# Reshaping a nanobody against a DUF374 protein

The starting design is a nanobody of 126 residues, modelled against a DUF374 domain-containing protein, possibly just one domain of it, from Candidatus Tectomicrobia. All structures and changes in binding here are predicted, not measured.

Target: MKRLSVRVAIRLAAWLLQVLFWTLRPVYIQEPVLRHLLDRQLPFIAAFWHGRLLYPLRLMQIYRQSRVTVLVSRSRDGEWISRIAQRFGVLPTRGSSHRGGGQGLLEMVRRVQEGYIACVTPDGPRGPRYQVQPGVVTLAQKTGAAIVPITYNAKWRKVMRSWDGFVLPLPFSRVVVIYGEPVCVPAQVTADRFRAAQQELEQRLQHMTDLADRFF

Starting binder: QVQLQESGGGLVQAGGSLRLSCAASGNISSFNIIGWYRQAPGKERELVASIYGGGGTNYADSVKGRFTISRDNAKNTVYLQMNSLKPEDTAVYYCAALRVSGGTVVVTLAGYYEYWGQGTQVTVSS

Predicted starting complex, target first:
């Protein structure tokens, strides 16, 4: 039996996040190609650092309402995240809590083929911070969907001392959201070309994050 | 109403240098983004370089390593130092600025800025 206090806590957390998002004042730096994807409602892979995930998840809610998915572990923490994500209209895709990746990645491929935007944190769940792991490149290769790098920062923020340097915007802050040039991965690719795409995404996200950190 | 005025254009030999200036009638430190764009005959306007209020800079791949954007808040001016100029750098260069205030603003790198200068011609001969 689930305790009533847990349900109340999840609802309160989701409500506080909605209030926070309402108070934030975004400015968007976009590439024209991204506008094309959004206008046509084409599926893509939204990639953002684990520590920069908060505002991009709101954006996915705004743009696609009910056609966004994110990979979440089957752990207790993953259950909390799953419930919060659902209140923002994001469909959680559940992976194994132990070795996580294979079943979750396969289900993400299926979701993208069904027309979902997949949200991926390429440096998570364990880091290192700001290093792209191969799973996102594999997802792009298997689906043909472009990887759209996204990052953000806030003028007023708290930066957590966690491995990911999680950025929490303070209420009423201005935020900058940067969309980068999409990265495409061919279905047939050599190991060297796979690695080059991984490095390109990493360098692009690192540069964009430096720009976001020096916007205000 | 803010006015932007470019200067420093002209004719230069390939391999040469020019420094463009963009003087603003308003307080330049209030702009969150200031950028240089260029438009060659028969081509679309393209981003050359931009500078953010916090000092972040961004450059087009075609000019990276050759051009440097900077700002001088005391002189209310933004500069574009152009080195190792090539004939394909020939274009009209425009200064553009955006002030972010209240609410949601959508800015694209394709030049949806609020304020634009009238442009200055740069011609690079062989």
């Amino acid at each position: 039996m689930k305790r009533l206090s847990v349900r109340v806590a999840i609802r309160l957390a989701a409500w506080l996040l909605q209030v926070l998002f309402w108070t934030l004042r975004p400015v968007y730096i976009q590439e024209p190609v991204l506008r094309h994807l959004l206008d046509r409602q084409l599926p893509f892979i939204a990639a953002f650092w684990h520590g920069r995930l908060l505002y991009p998840l709101r954006l996915m809610q705004i743009y696609r309402q009910s056609r966004v998915t994110v990979l979440v572990s089957r752990s207790r923490d993953g259950e909390w995240i799953s419930r919060i994500a659902q209140r923002f209209g994001v469909l959680p895709t559940r992976g194994s809590s132990h070795r996580g990746g294979g079943q979750g990645l396969l289900e993400m491929v299926r979701r993208v083929q069904e027309g979902y935007i997949a949200c991926v944190t390429p440096d998570g769940p364990r880091g290192p911070r700001y290093q792209v792991q191969p799973g996102v490149v594999t997802l792009a290769q298997k689906t043909g969907a472009a990887i759209v790098p996204i990052t953000y920062n806030a003028k007023w923020r708290k930066v957590m001392r966690s491995w990911d340097g999680f950025v929490l915007p303070l209420p009423f802050s201005r935020v900058v959201v940067i969309y980068g040039e999409p990265v495409c991965v061919p279905a047939q690719v050599t190991a060297d070309r796979f690695r080059a795409a991984q490095q390109e995404l990493e360098q692009r996200l690192q540069h964009m994050t430096d720009l976001a950190d020096r916007f205000f | 109403q803010v006015q932007l005025q470019e200067s420093g254009g002209g004719l230069v030999q390939a391999g040469g240098s020019l420094r463009l200036s963009c003087a603003a009638s308003g307080n330049i430190s209030s702009f969150n983004i200031i950028g240089w764009y260029r438009q060659a005959p028969g081509k679309e306007r393209e981003l050359v370089a931009s500078i953010y209020g916090g000092g972040g800079t961004n450059y087009a791949d075609s000019v990276k390593g050759r051009f440097t954007i900077s700002r001088d808040n005391a002189k209310n001016t933004v500069y574009l130092q152009m080195n190792s100029l090539k004939p394909e750098d020939t274009a009209v260069y425009y200064c553009a600025a955006l002030r972010v205030s209240g609410g949601t603003v959508v800015v694209t790198l394709a030049g949806y800025y609020e304020y634009w200068g009238q442009g200055t011609q740069v011609t690079v001969s062989s």

Numbering is sequential along each chain, with no antibody scheme.

The binder's N32 and I33 in CDR1 rest against target F215, while Y52 in CDR2 lies against target L211 and F215. The backbone of binder G53, G54 and G55 hydrogen-bonds to the target's backbone at R214 and F215. Binder N58 hydrogen-bonds to target H207 and touches L211.

In CDR3, the backbone of V105 and V107 pairs with the target's at Y28 and Q30, along a strand and the loop after it. Binder V100, T104 and V107 lean on target V27, Y28 and I29 respectively, and V100 forms a backbone hydrogen bond with target R174.

## Y52F/S101T

After Y52F/S101T, is the binder predicted to hold the target more or less avidly?

Result: Far more avidly, it seems, and this candidate becomes the running best. Binder F52 keeps tyrosine's contacts with target L211 and F215, and shedding the hydroxyl may suit those nonpolar neighbours. T101, like serine, only grazes target R174.

Elsewhere, binder G102 and G103 gain backbone hydrogen bonds to target R174, and L109 to Q30, while N58 loses its hold on H207 and L211. Neither swap can be credited alone.

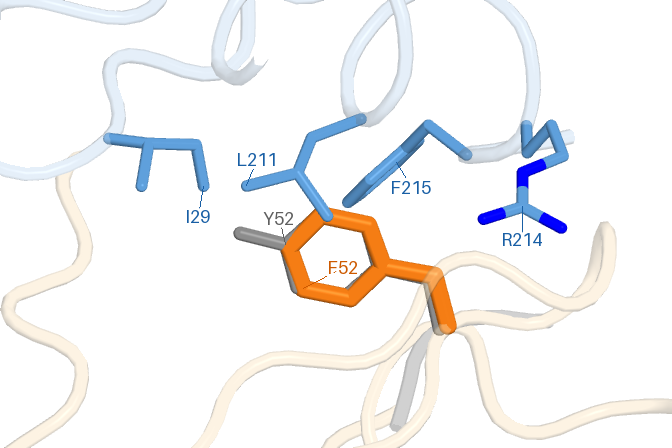
Y52F near target I29, L211, R214 and F215, with the old side chain gray, the new one orange and target residues blue. Dashes in these pictures mark polar contacts in a single prediction; the text counts only contacts that most of the models share.

## N58D/V107L/Y112T

Does N58D/V107L/Y112T enhance predicted binding?

Result: Yes, it is enhanced, and all three swaps carry forward. Binder D58 restores the hydrogen bond to target H207 and the contact with L211, perhaps because a carboxylate is a good acceptor for histidine. The longer L107 lies against target I29 and Q30, keeping a backbone hydrogen bond to Q30 but losing the one to Y28. Position 112 has no lasting contact either way.

Binder G103 now pairs with target Y28, V105 meets I29, and the backbone bonding to R174 passes from G102 and G103 to V100.

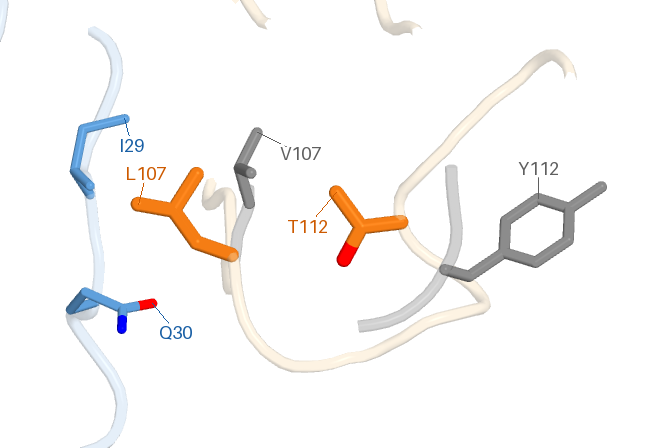
V107L and Y112T with target I29 and Q30, the old binder laid onto the new pose.

## G55L/G56N/G102T

Is G55L/G56N/G102T likely to hurt the interaction?

Result: Yes, it is predicted to hurt badly, and the running best stays. In that design, binder G55 and G56 both bond to the backbone of target R214, while G102 skims P26 and V27. The candidate cannot be placed reliably. Glycine permits backbone angles that other residues resist, so the CDR2 swaps may distort the turn.

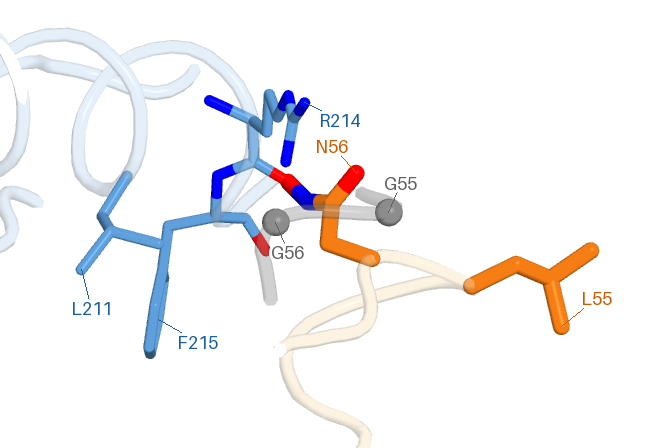
G56N and G55L near target L211, R214 and F215.

## G55K/T57V

Is G55K/T57V expected to be a better binder than the running best?

Result: No, a much poorer one, and it is dropped. Binder G55 pairs with target R214, and T57 only brushes H207, L211 and R214. With no trustworthy pose for the candidate, the cause is a guess: lysine may strain the turn and bring positive charge near the target's arginine.

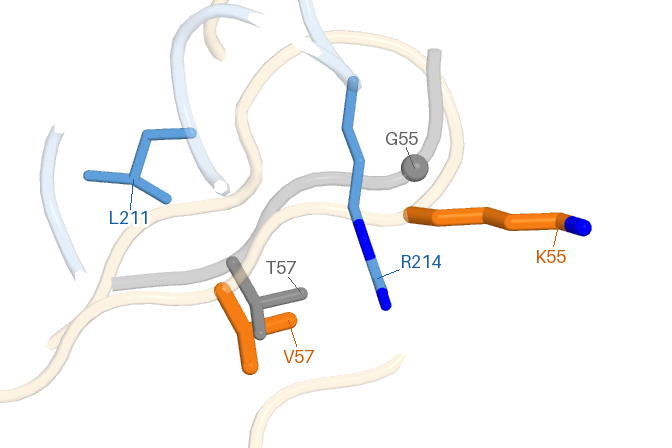
G55K and T57V near target L211 and R214.

## G55T/G56T/D58R

Does G55T/G56T/D58R come out better, worse or tied in predicted binding?

Result: Far worse, so nothing is kept, and its placement is uncertain. Branched threonines replace the binder glycines bonded to target R214, and a long, positive arginine replaces the aspartate bonded to H207. Either change could be costly, though replacing G55 is the common thread in the losses so far.

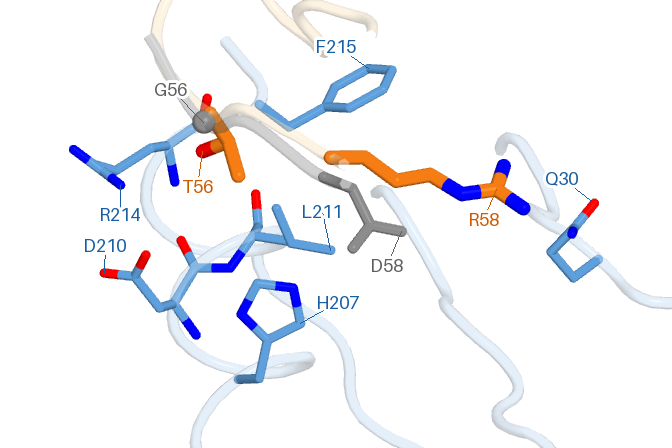
D58R and G56T, laid onto the earlier pose, with target Q30, H207, D210, L211, R214 and F215.

## G53R/L98A/G111S

After G53R/L98A/G111S, does the modelled binder hold on more or less avidly?

Result: More avidly, it seems, making this the running best. Binder position 53 gives up its backbone bond with target F215 and puts a positive charge near target R174, which would normally be unfavorable. Positions 98 and 111 in CDR3 make no stable contact before or after. The contacts do not explain the gain.

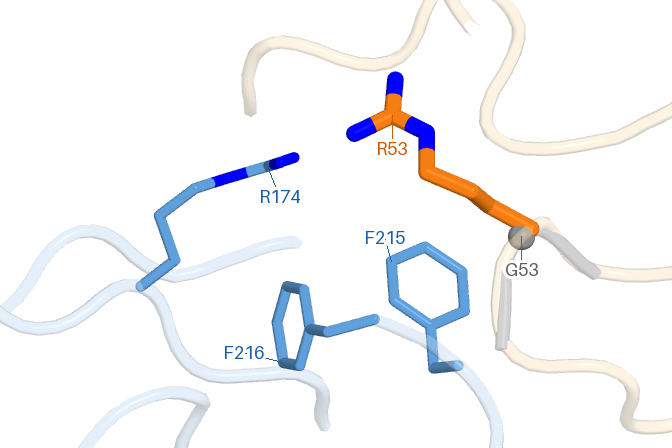
G53R near target R174, F215 and F216.

## G102T/T108S

Is predicted binding enhanced by G102T/T108S?

Result: No, it is essentially unaltered, and the running best stands. Binder T102 skims target P26 and V27 as glycine does, and S108 loses threonine's faint touch on Q30. Binder T104 gains contacts with target E31 and P32, to no net benefit. The tolerance for G102T strengthens the suspicion that the CDR2 swaps caused the G55L/G56N/G102T loss.

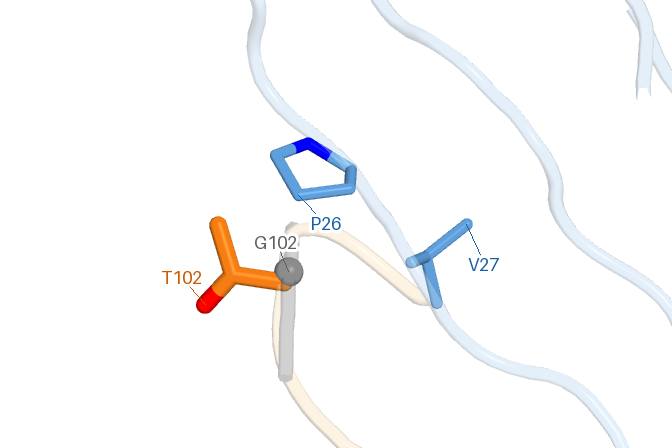
G102T beside target P26 and V27.

## R53K/T57D/V100I

Would R53K/T57D/V100I be expected to hurt the interaction?

Result: No, it probably stays the same, and the swaps are not adopted. Binder K53 lightly touches target F215 and F216, without arginine's close approach to R174. D57 turns a marginal contact into a salt bridge with target R214. I100 keeps valine's contacts with V27 and F215 and its backbone bond to R174. Binder N32 loses contact with F215, so gains and losses may cancel.

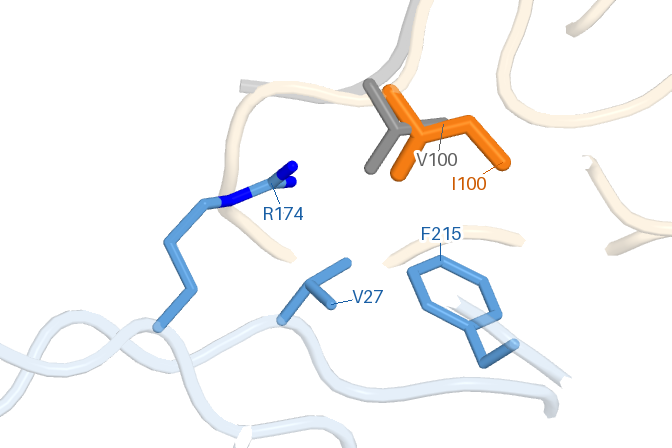
V100I among target V27, R174 and F215.

## R53Q/G54K/G103L

Does R53Q/G54K/G103L make a better predicted binder than the running best?

Result: No, a far poorer one, and it is set aside. Binder Q53 removes the like charge near target R174 but only grazes R214 and F215. K54 shifts its backbone bond from target F215 to R214 and lies against R214 and F216. Binder G55 and G56 lose their bonds to R214, although T57 gains a backbone bond to H207.

In CDR3, L103 loses glycine's pairing with target Y28. The added contacts apparently cannot replace the backbone bonding lost in both loops.

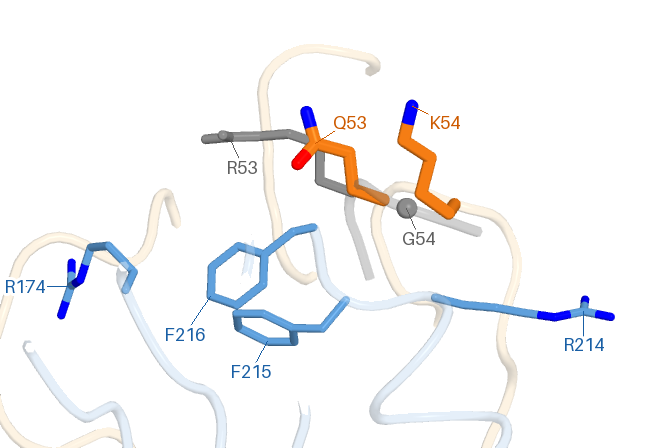
G54K and R53Q near target R174, R214, F215 and F216.

## F52V/V106T/T108I

Is the prediction for F52V/V106T/T108I better, worse or a tie?

Result: Far worse, with no dependable pose, so it is discarded. Binder F52 spans target L211, R214 and F215, a surface that valine is probably too short to cover. V106T also puts a hydroxyl where the binder meets nonpolar target P32, while T108 has only a faint contact with Q30 to lose.

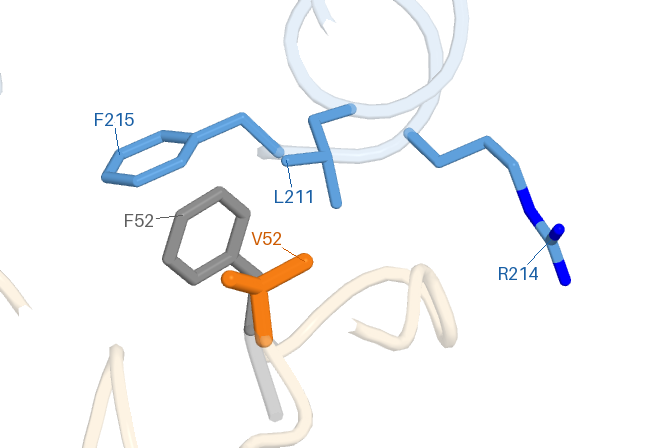
F52V near target L211, R214 and F215.

## F52H/T101G

After F52H/T101G, is the binder expected to bind more or less avidly?

Result: Far less avidly, it seems, and the running best remains. The candidate finds no convincing placement. Histidine keeps a ring at binder position 52, but a smaller, more polar one that may suit target L211 and F215 poorly. Binder T101 has no persistent target contact, though glycine there could loosen CDR3.

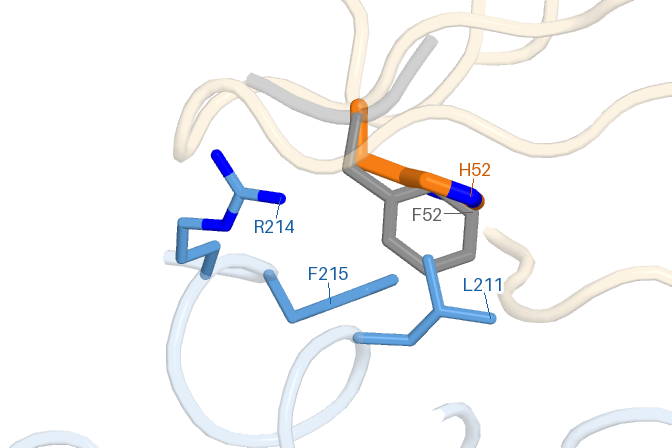
F52H, laid onto the earlier pose, with target L211, R214 and F215.

## F52L/G54L/V100I

Does F52L/G54L/V100I enhance modelled binding?

Result: No, it is greatly diminished, the pose is unresolved, and the swaps are dropped. V100I was tolerated in another combination, which points toward CDR2. Leucine at binder position 52 lacks the flat ring that meets target F215, and at 54 it may disturb the backbone bond to that same residue.

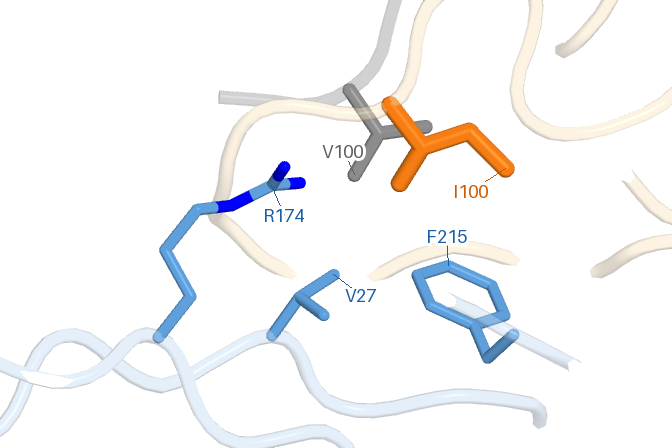
V100I near target V27, R174 and F215.

## V100T/T108G

Is V100T/T108G likely to hurt the interaction?

Result: Yes, the prediction is that it does, so neither swap is kept. Binder T100 retains the backbone bond to target R174 but loses the contacts with V27 and F215. Threonine has valine's shape with a hydroxyl replacing a methyl, so this spot probably prefers a nonpolar side chain. G108 loses only a light touch on target Q30, though its flexibility could contribute.

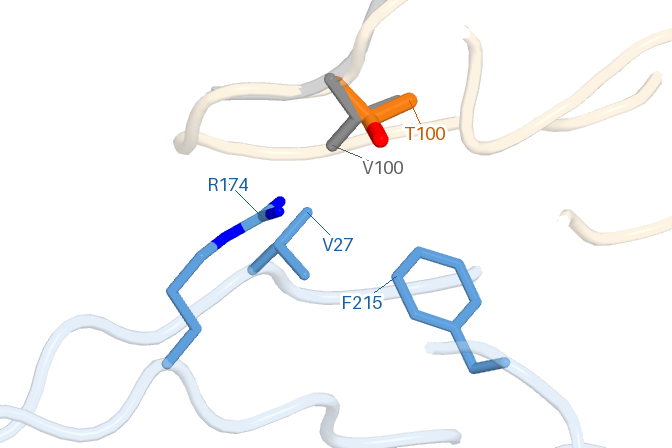
V100T among target V27, R174 and F215.

## F52V/G54E/T108L

Is F52V/G54E/T108L predicted to outdo the running best?

Result: No, it is a much poorer binder with no credible pose, and it is rejected. The binder again loses the ring against target L211, R214 and F215, along with the glycine bonded to F215. Position 108, only brushing target Q30, seems a less likely cause.

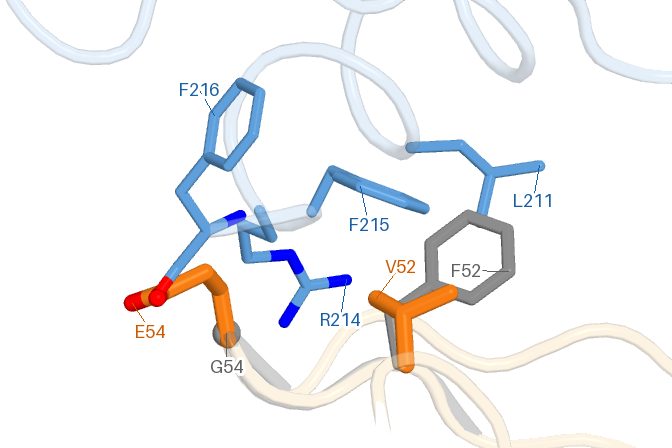
F52V and G54E, laid onto the earlier pose, with target L211, R214, F215 and F216.

## R99K/T112S

Is R99K/T112S better, worse or tied in predicted binding?

Result: A tie, leaving the running best in place. Both CDR3 swaps are conservative, and neither position holds a contact with the target before or after.

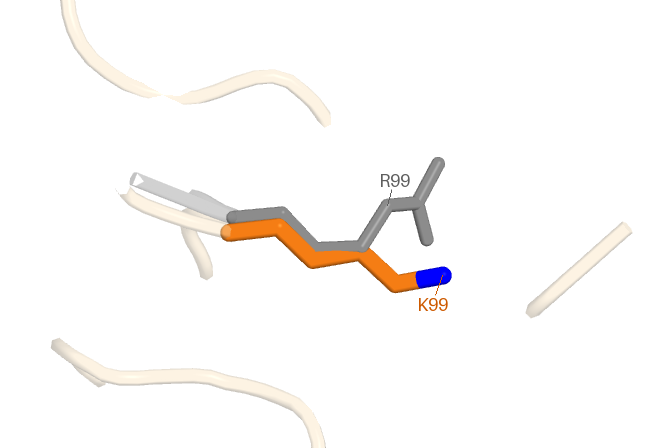
R99K, with no target residue close enough to draw.

## The final design

The best overall is the G53R/L98A/G111S candidate, which also carries Y52F/S101T and N58D/V107L/Y112T. It is predicted to bind far better than the start, with a confidently modelled interface.

Final binder: QVQLQESGGGLVQAGGSLRLSCAASGNISSFNIIGWYRQAPGKERELVASIFRGGGTDYADSVKGRFTISRDNAKNTVYLQMNSLKPEDTAVYYCAAARVTGGTVVLTLASTYEYWGQGTQVTVSS

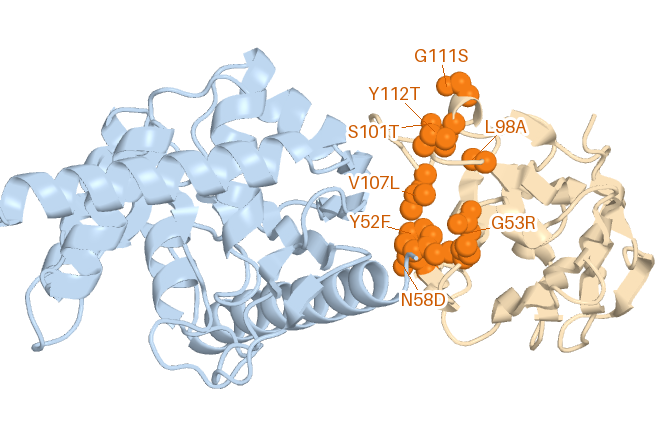
The final complex, with the target pale blue, the binder pale orange and side chains that differ from the start as orange spheres.

## What this target wants

Against target L211, R214 and F215, the predictions favor phenylalanine at binder position 52, with N32 and I33 also meeting F215. They favor glycines at 54 to 56, bonded to the backbone of R214 and F215, and aspartate at 58 facing H207.

Along target V27 to P32, they favor a CDR3 that keeps its backbone pairing through G103, V105 and L107. Nonpolar side chains suit the contacts here: valine or isoleucine at 100, valines at 105 and 106, and leucine at 107. Binder positions 53, 99, 102 and 112 tolerate some variation.

The changes to avoid are smaller side chains at 52, replacement of glycines 54 to 56, bulk at 103 and polarity at 100. Each accompanies weaker predicted binding, though always alongside other swaps, so the individual blame is an inference.